# Minibinder variants against bacterial RNA polymerase subunit sigma-70

Target, RNA polymerase subunit sigma-70 (possibly a single domain): MEAERYLHTASQAGGIGRFQLMAAIQSVHAQRLRTGRIEWEAIAQLYEGLIRTHPTLGALVGRAAAVAEAYGSASGITLLEAIPSAEVVNYQPYWALAGHLYKRMHREEDARSAYSRAIGLSTDVSVRRFLNRQASEI

Starting minibinder: MSSSDNSVILFAMMHFVNEATKAIKDKIEEVAKHGHHDDPELKELMKALPIMLKARPAFIEQLMENS

Backbone model:
């Protein structure tokens, strides 16, 4: 796979930076067109590498999503809840993922609350429509 | 693939596309504003960009199919 060759080459050149990790993550997602599957365990490991040097909210939430798919929603929620609440107040992707994972775990009140916050933080009509649909299915 | 599985794929793709786009834009703006043309991270980005550009159509296609 292209991402695997790219990571191998970069390692031999003396380092793997954030853009190399981002490219690898995108390549693993794109493998779905060829294989019909997404290798969520690989994505989770790539996010661990990214977080080691760039622990952004995006990377932390991205890891939680991949972990939820690889190892289950409870594992993903554990990672989300470990992010300081003051940092995520206005971070829409956090609440969208939390709503989704709580819904999968049949934690209905938590799911509705999280989706409501995600909807309130969304300005894109398509995103709000999608999130409202997800919330109506709780 | 169930409705719930499609939702997770859509969330992962929306999130990843947005974060990658922001990081690329931020780096390009940083270099442009400060003239750091020999920035090692810019060189890394230039090596990674073809791979990311090949992957983005797959992400966009999946988003359009699941909308």
């Amino acid at each position: 796979m292209e991402a695997e060759r790219y990571l191998h080459t970069a390692s031999q050149a003396g380092g793997i930076g954030r853009f190399q990790l981002m490219a690898a993550i995108q390549s693993v997602h794109a493998q779905r067109l060829r294989t019909g599957r997404i290798e969520w365990e690989a994505i989770a490991q790539l996010y661990e590498g990214l977080i080691r040097t760039h622990p952004t909210l995006g990377a932390l939430v991205g890891r939680a999503a991949a972990v939820a798919e690889a190892y289950g929603s409870a594992s993903g929620i554990t990672l989300l809840e470990a992010i300081p609440s003051a940092e995520v107040v206005n971070y829409q992707p956090y609440w969208a993922l939390a709503g989704h994972l709580y819904k999968r775990m049949h934690r209905e009140e938590d799911a509705r609350s999280a989706y409501s916050r995600a909807i309130g933080l969304s300005t894109d009509v398509s995103v709000r429509r999608f999130l409202n649909r997800q919330a109506s299915e709780i | 693939m169930s409705s719930s599985d499609n939702s997770v794929i859509l969330f992962a793709m929306m999130h990843f596309v947005n974060e990658a786009t922001k990081a690329i834009k931020d780096k390009i703006e940083e270099v442009a504003k400060h003239g750091h043309h020999d920035d090692p991270e810019l060189k890394e980005l230039m090596k990674a960009l073809p791979i990311m550009l090949k992957a983005r159509p797959a992400f966009i296609e999946q988003l359009m199919e699941n909308s």

All structures and binding effects described here are computed predictions, not measurements.

## Tryptophan in place of Lys47

This replacement in the binder's second helix is predicted to be harmless but no help. The model cannot place the binder reliably on the target with either residue, so there are no contacts to compare. The starting design remains the running best.

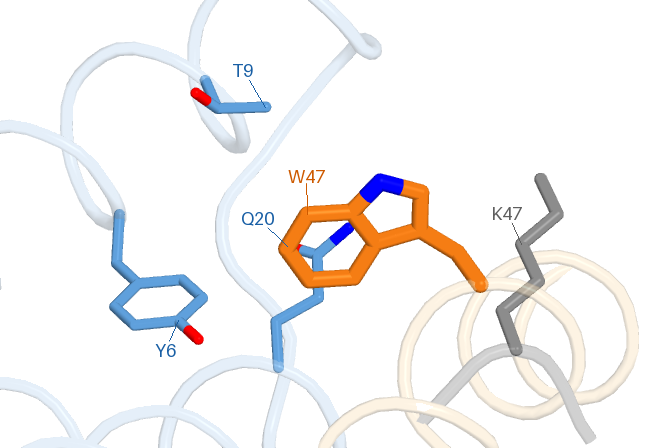
Tryptophan in place of Lys47 with target Tyr6, Thr9 and Gln20, showing the old side chain in gray, the new in orange and the target's residues in blue. Only one of the repeated predictions is pictured each time, with dashes for its possible hydrogen bonds; some don't hold up in repeat predictions, and the text doesn't count them.

## Serine in place of Ala20, phenylalanine in place of Ala48

The variant is more likely to bind, by the model, and becomes the running best. A defined pose emerges: Ser20 on the first helix rests against target Met22, and Phe48 on the second against target Gln20 and Ala23. The ring offers more surface than alanine and may help seat the binder, though the two effects cannot be separated.

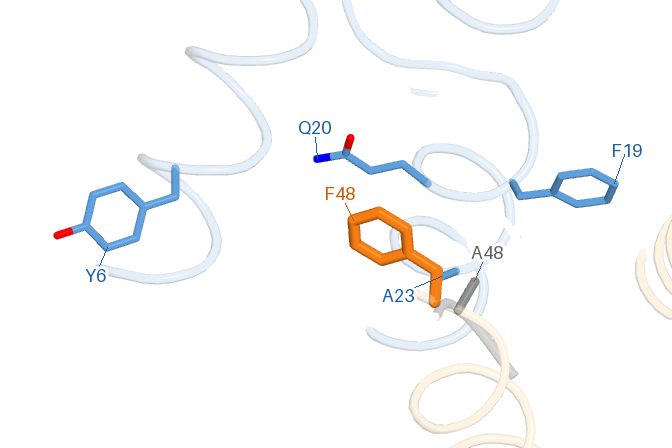
Phenylalanine in place of Ala48, with target Phe19, Gln20 and Ala23.

## Aspartate in place of Glu61

Shortening this second-helix side chain is predicted to be neutral and is not kept. Glu61 touches target Leu33 and aspartate does not, while binder His15 gains a hydrogen bond to target Gln92. Either the changes offset each other or neither matters much.

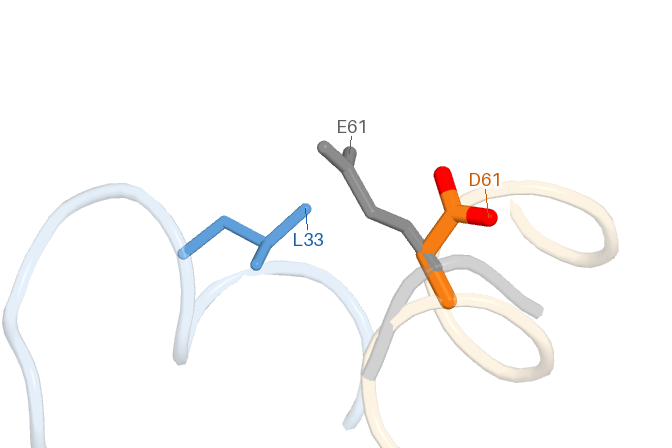
Aspartate in place of Glu61, with target Leu33.

## Histidine in place of Gln62

By the model, this variant is far more likely to bind, and it becomes the running best. On the second helix, Gln62 hydrogen-bonds to the backbone of target His29 and lies against target Arg32, whereas histidine makes no lasting contact. The pose shifts, bringing binder Ser7 against target His100 and binder Val8 against target Glu69 and Leu101, while binder Asp5 leaves target His100. The benefit may come from this reseating, since local contacts do not explain it.

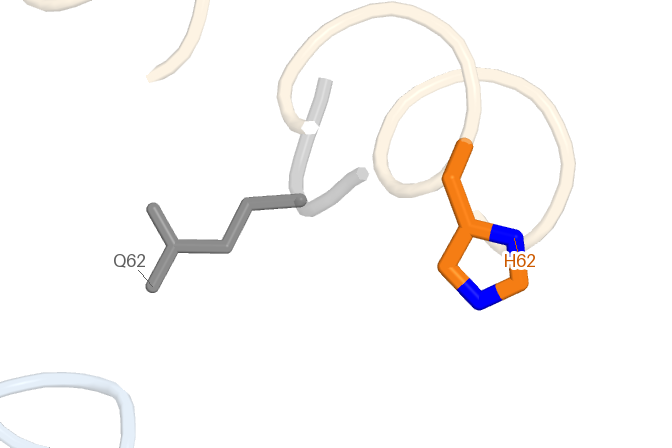
Histidine in place of Gln62, with the old binder laid onto the new pose and no target residue near enough to draw.

## Leucine in place of Phe11, phenylalanine in place of His15

This first-helix pair is predicted to be very harmful and is dropped. Phe11 fills a largely nonpolar patch of target Val61, Ala65, Pro93, Ala96, Leu97 and His100; in the shifted pose, leucine only grazes target Phe130 and Leu131. Phe15 keeps the contact of His15 with target Pro93 but cannot make its hydrogen bond to the backbone of target Gly58. Either loss could account for the result.

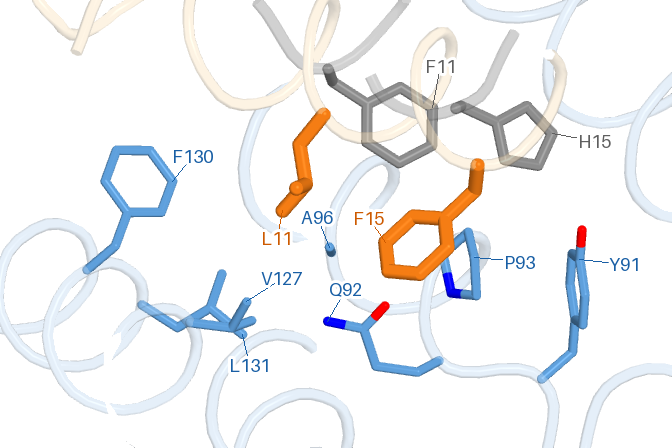
Leucine in place of Phe11 and phenylalanine in place of His15, with target Pro93, Ala96, Phe130 and Leu131.

## Isoleucine in place of Phe59

The variant is much less likely to bind, by the model, and is discarded. Phe59 has no persistent target contact in the running best, yet with isoleucine the binder has no reliable pose at all. The ring may support the binder's own fold, and a beta-branched residue may suit the second helix less well.

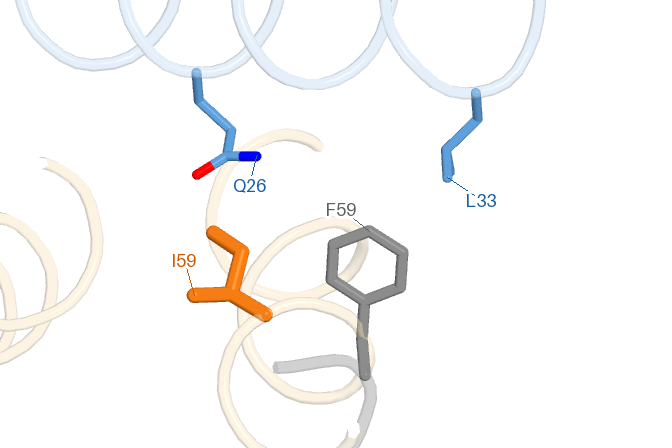
Isoleucine in place of Phe59, with the variant laid onto the earlier pose beside target Gln26 and Leu33.

## Threonine in place of Glu44

Threonine is predicted to be strongly harmful at this second-helix position, so glutamate stays. Glu44 hydrogen-bonds to the backbone of target Gly17, Phe19 and Gln20, where a loop turns into a helix. Helix starts expose backbone NH groups, which suit a carboxylate. Threonine, shorter and uncharged, touches only target Ile16 in a shifted pose, so the lost bonds probably explain the cost.

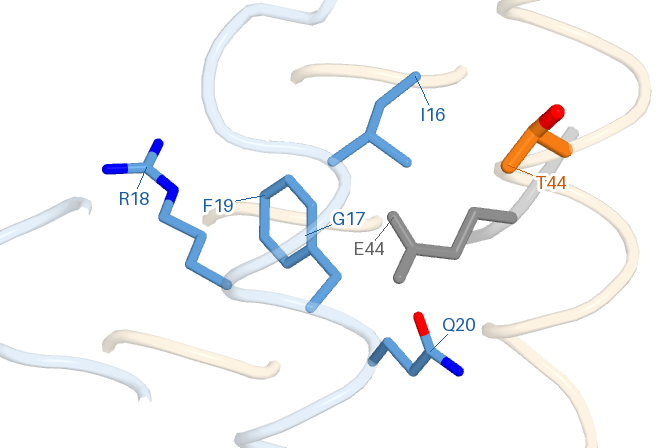
Threonine in place of Glu44, with target Ile16 through Gln20.

## Aspartate in place of Glu19, arginine in place of Glu44

Together these make the binder far less likely to bind, by the model, and neither is kept. On the first helix, Glu19 touches target Gly58 and hydrogen-bonds to target Tyr91; the shorter aspartate holds neither. Arg44 cannot accept the backbone hydrogen bonds and meets only target Ile16 as the pose moves. Losing Glu44 alone is already costly, so the share due to Asp19 is unknown.

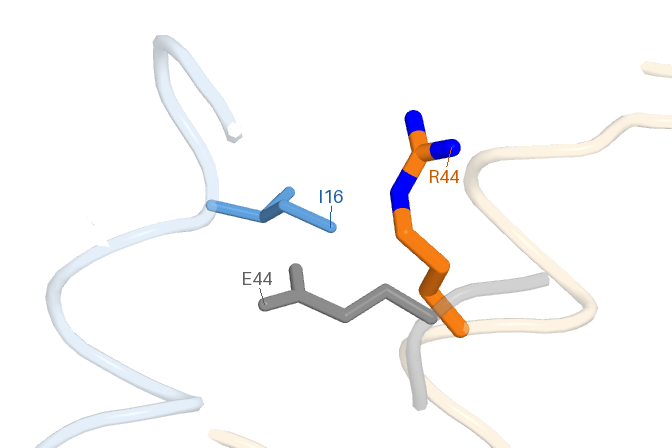
Arginine in place of Glu44 beside target Ile16, with the old binder laid onto the new pose.

## Tyrosine in place of Ser7, tyrosine in place of Ala55

The two tyrosines are predicted to be harmful and are not carried forward. On the first helix, position 7 trades target His100 for Phe130. On the second, Tyr55 extends alanine's contact with target Gln26 to Ser27 and Ala30. The pose shifts, and binder Val8 leaves target Glu69, Leu101 and Arg104 for His100 and Phe130. One or both rings may be too bulky, despite the added contacts.

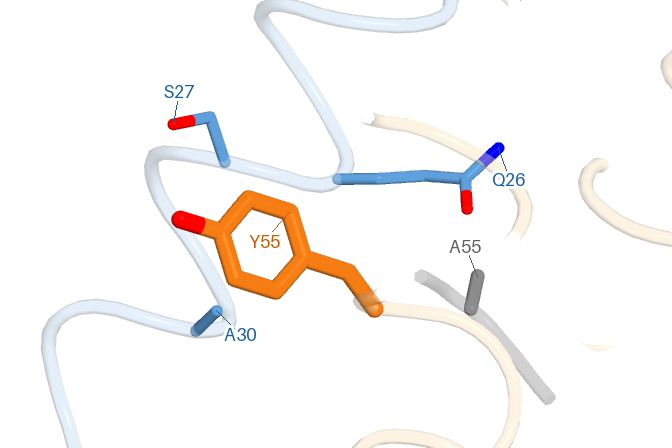
Tyrosine in place of Ala55 with target Gln26, Ser27 and Ala30, the old binder laid onto the new pose.

## Valine in place of Glu44, methionine in place of Leu45

The model rates this variant much less likely to bind, and the running best stands. Met45 lies against target Phe19 just as leucine does. Val44 touches target Ile16 and Gln20 in a shifted pose but cannot hydrogen-bond through its side chain, making it the likelier cause.

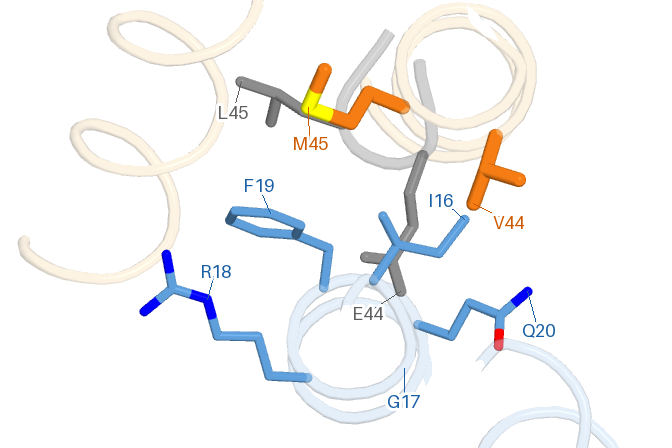
Valine in place of Glu44 and methionine in place of Leu45, with target Ile16, Phe19 and Gln20.

## Aspartate in place of Ile9, leucine in place of Glu44

This combination is predicted to be severely harmful and is set aside. Ile9, on the first helix, rests on target Trp40 and Glu69. Aspartate loses the tryptophan contact and puts a negative charge beside that glutamate. Leu44 gives up the backbone bonds for a contact with target Ile16, and the pose shifts. Both replacements plausibly contribute.

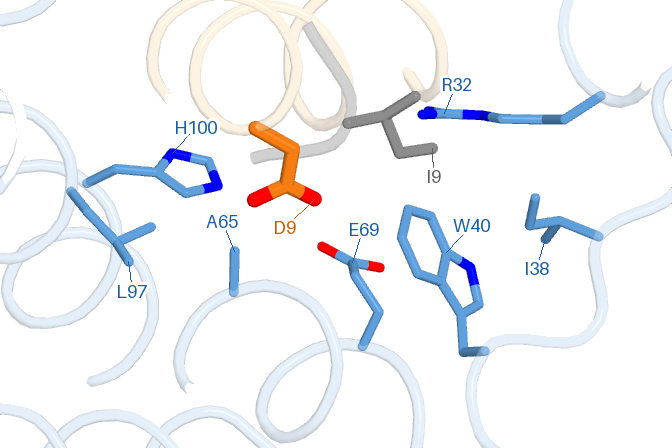
Aspartate in place of Ile9, with target Trp40, Ala65 and Glu69.

## Proline in place of Asn6

Proline is predicted to be helpful, giving a new running best. Neither residue holds a contact with the target, but position 6 lies at the start of the first helix, where proline fits well and may stiffen the backbone. In the altered pose, binder Ser7 moves from target His100 to Phe130, and binder Val8 from target Glu69 and Leu101 to Ala96 and Leu97. Similar movements accompany the Glu44 replacements, so the shift alone does not explain the gain.

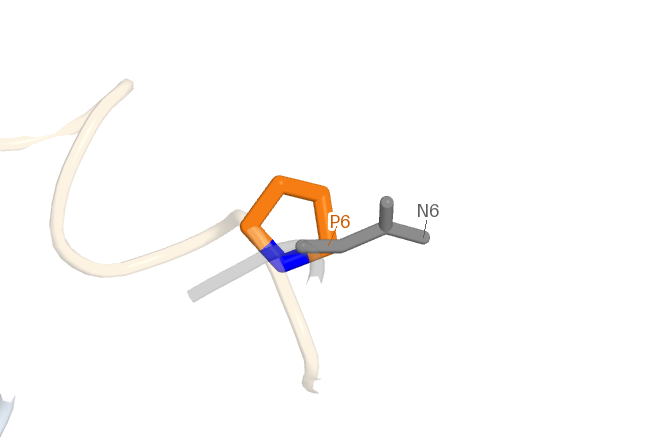
Proline in place of Asn6, with no target residue near enough to draw.

## Glycine in place of Ala55, phenylalanine in place of Leu63

With both second-helix replacements the binder is more likely to bind, by the model, and this becomes the running best. Gly55 only brushes target Gln26, which alanine rests against, while Phe63 reaches target Phe130, which leucine does not. Binder Phe11 also gains target Gln92 and Ala96, though a few contacts elsewhere lapse. The new aromatic pairing is a plausible reason, but neither replacement is tested alone.

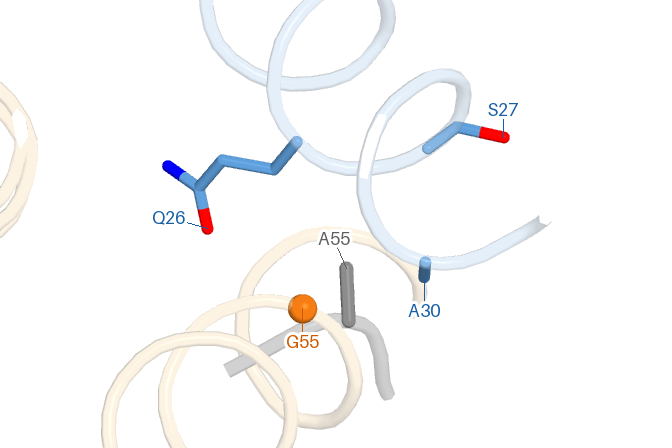
Glycine in place of Ala55, with target Gln26, Ser27 and Ala30.

## Leucine in place of Phe16

This first-helix replacement is predicted to be very harmful, so phenylalanine stays. Phe16 occupies a hydrophobic pocket of target Met22, Ile25, Tyr47, Leu50, Gly58 and Ala59. Leucine reaches only target Ile25 and Gln26, apparently too small to fill it. The salt bridge from binder Glu65 to target Arg32 also disappears.

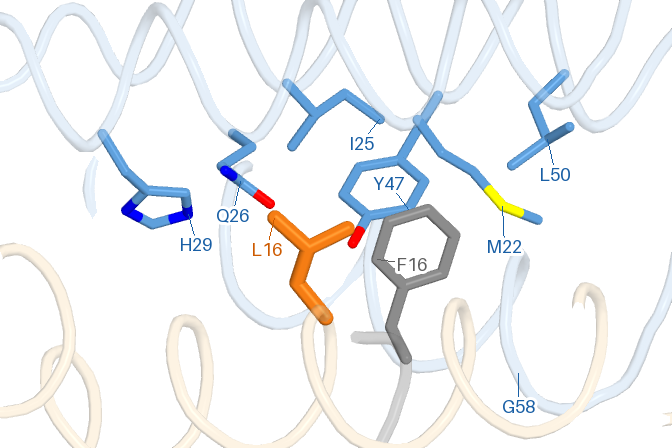
Leucine in place of Phe16, with target Met22, Ile25, Tyr47 and Leu50.

## Histidine in place of Phe59

Histidine leaves the binder far less likely to bind, by the model, and is not adopted. Phe59 now lies against target His29, and histidine keeps that contact. The losses are distant: binder Ala12 leaves target Leu97, and binder Glu19 loses hydrogen bonds to target Thr56 and Gly58. Taken with the isoleucine result, this suggests that a large nonpolar ring here holds the binder in shape.

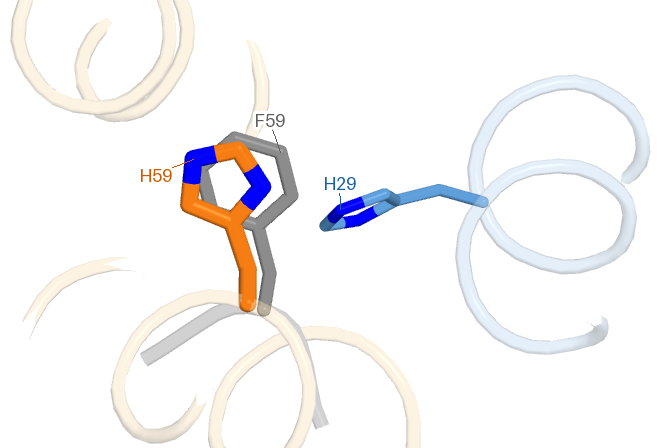
Histidine in place of Phe59, with target His29.

## Valine in place of Ala12, glutamate in place of Ala23

These first-helix replacements are predicted to be strongly harmful, and both are dropped. Val12 adds target Val61 and Ala65 to alanine's contact with Leu97, and Glu23 forms a salt bridge with target Arg18. However, binder Glu19 loses its hydrogen bonds to target Thr56 and Gly58, and the backbone of binder Arg56 loses its bond to target Gln26. The extra bulk at either site may keep the binder from sitting closely.

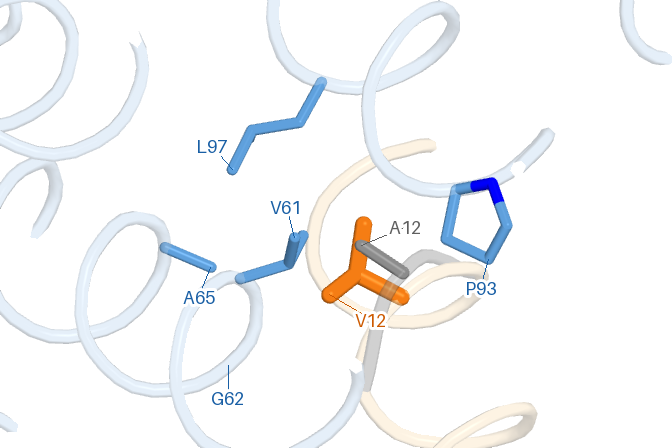
Valine in place of Ala12, with target Val61, Ala65 and Leu97.

## Leucine in place of Phe48

Leucine is predicted to be harmless, with no clear gain, so the running best keeps phenylalanine. The side chain stays on target Gln20 and exchanges target Ala23 for Phe19. Binder Glu41 and Glu44 gain contacts nearby, while binder Glu19 loses its bonds to target Thr56 and Gly58, so that loss is not always costly. This site seems not to need a ring.

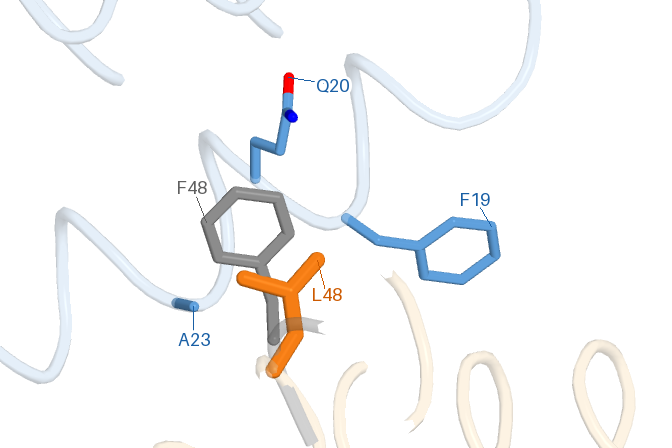
Leucine in place of Phe48, with target Phe19, Gln20 and Ala23.

## Valine in place of Ile9, arginine in place of Gly55

By the model, the variant is less likely to bind, and it is not kept. Val9 retains target Trp40 and Glu69 but loses isoleucine's contacts with Ala65 and His100. Arg55 reaches target Ala30, and the pose shifts. Thinner packing at position 9 or crowding at 55 could be responsible.

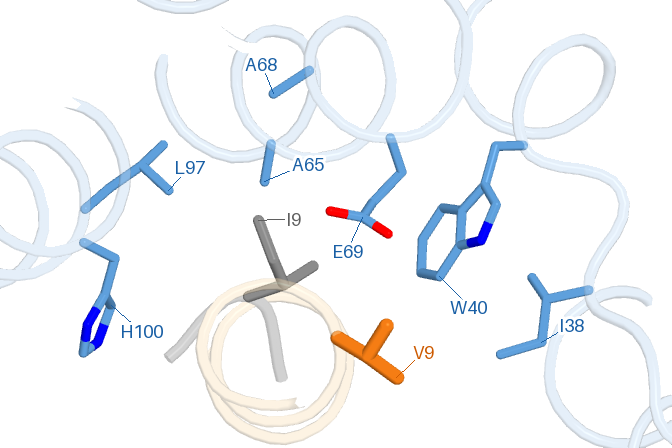
Valine in place of Ile9, with target Trp40, Ala65, Glu69 and His100.

## The best design

Best sequence overall: MSSSDPSVILFAMMHFVNESTKAIKDKIEEVAKHGHHDDPELKELMKFLPIMLKGRPAFIEHFMENS

This design carries Pro6, Ser20, Phe48, Gly55, His62 and Phe63. By the model, it is far more likely to bind than the starting design, and its interface is predicted with confidence. Here binder His62 does engage the target, hydrogen-bonding to His29 and Arg32.

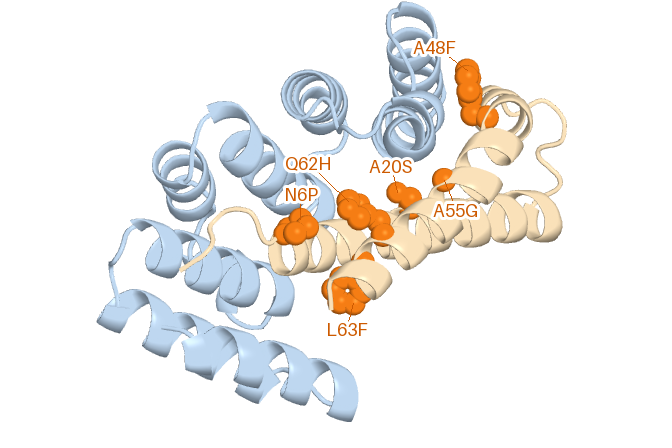
The final complex, with the target in pale blue, the binder in pale orange and side chains that differ from the start as orange spheres.

## What this target wants from a binder

The predictions most clearly favor two binder anchors: a large hydrophobic ring at position 16, in the pocket around target Met22, Ile25 and Tyr47, and glutamate at 44, bonded to the backbone of target Gly17 through Gln20. They also favor phenylalanine at 59, histidine at 62 and proline at 6, possibly for their effects on the binder's shape or seating.

Evidence from paired replacements is less direct. It supports binder Ile9 against target Trp40, binder Phe11 and His15 around target Pro93 and Ala96, and binder Phe63 against target Phe130. Binder position 48 accepts either phenylalanine or leucine beside target Gln20.

The predictions argue against removing the carboxylate at binder position 44 or shrinking the rings at 16 and 59. More tentatively, they disfavor a negative charge facing target Glu69 and added bulk at binder positions 7, 12, 23 and 55, even where it brings new contacts.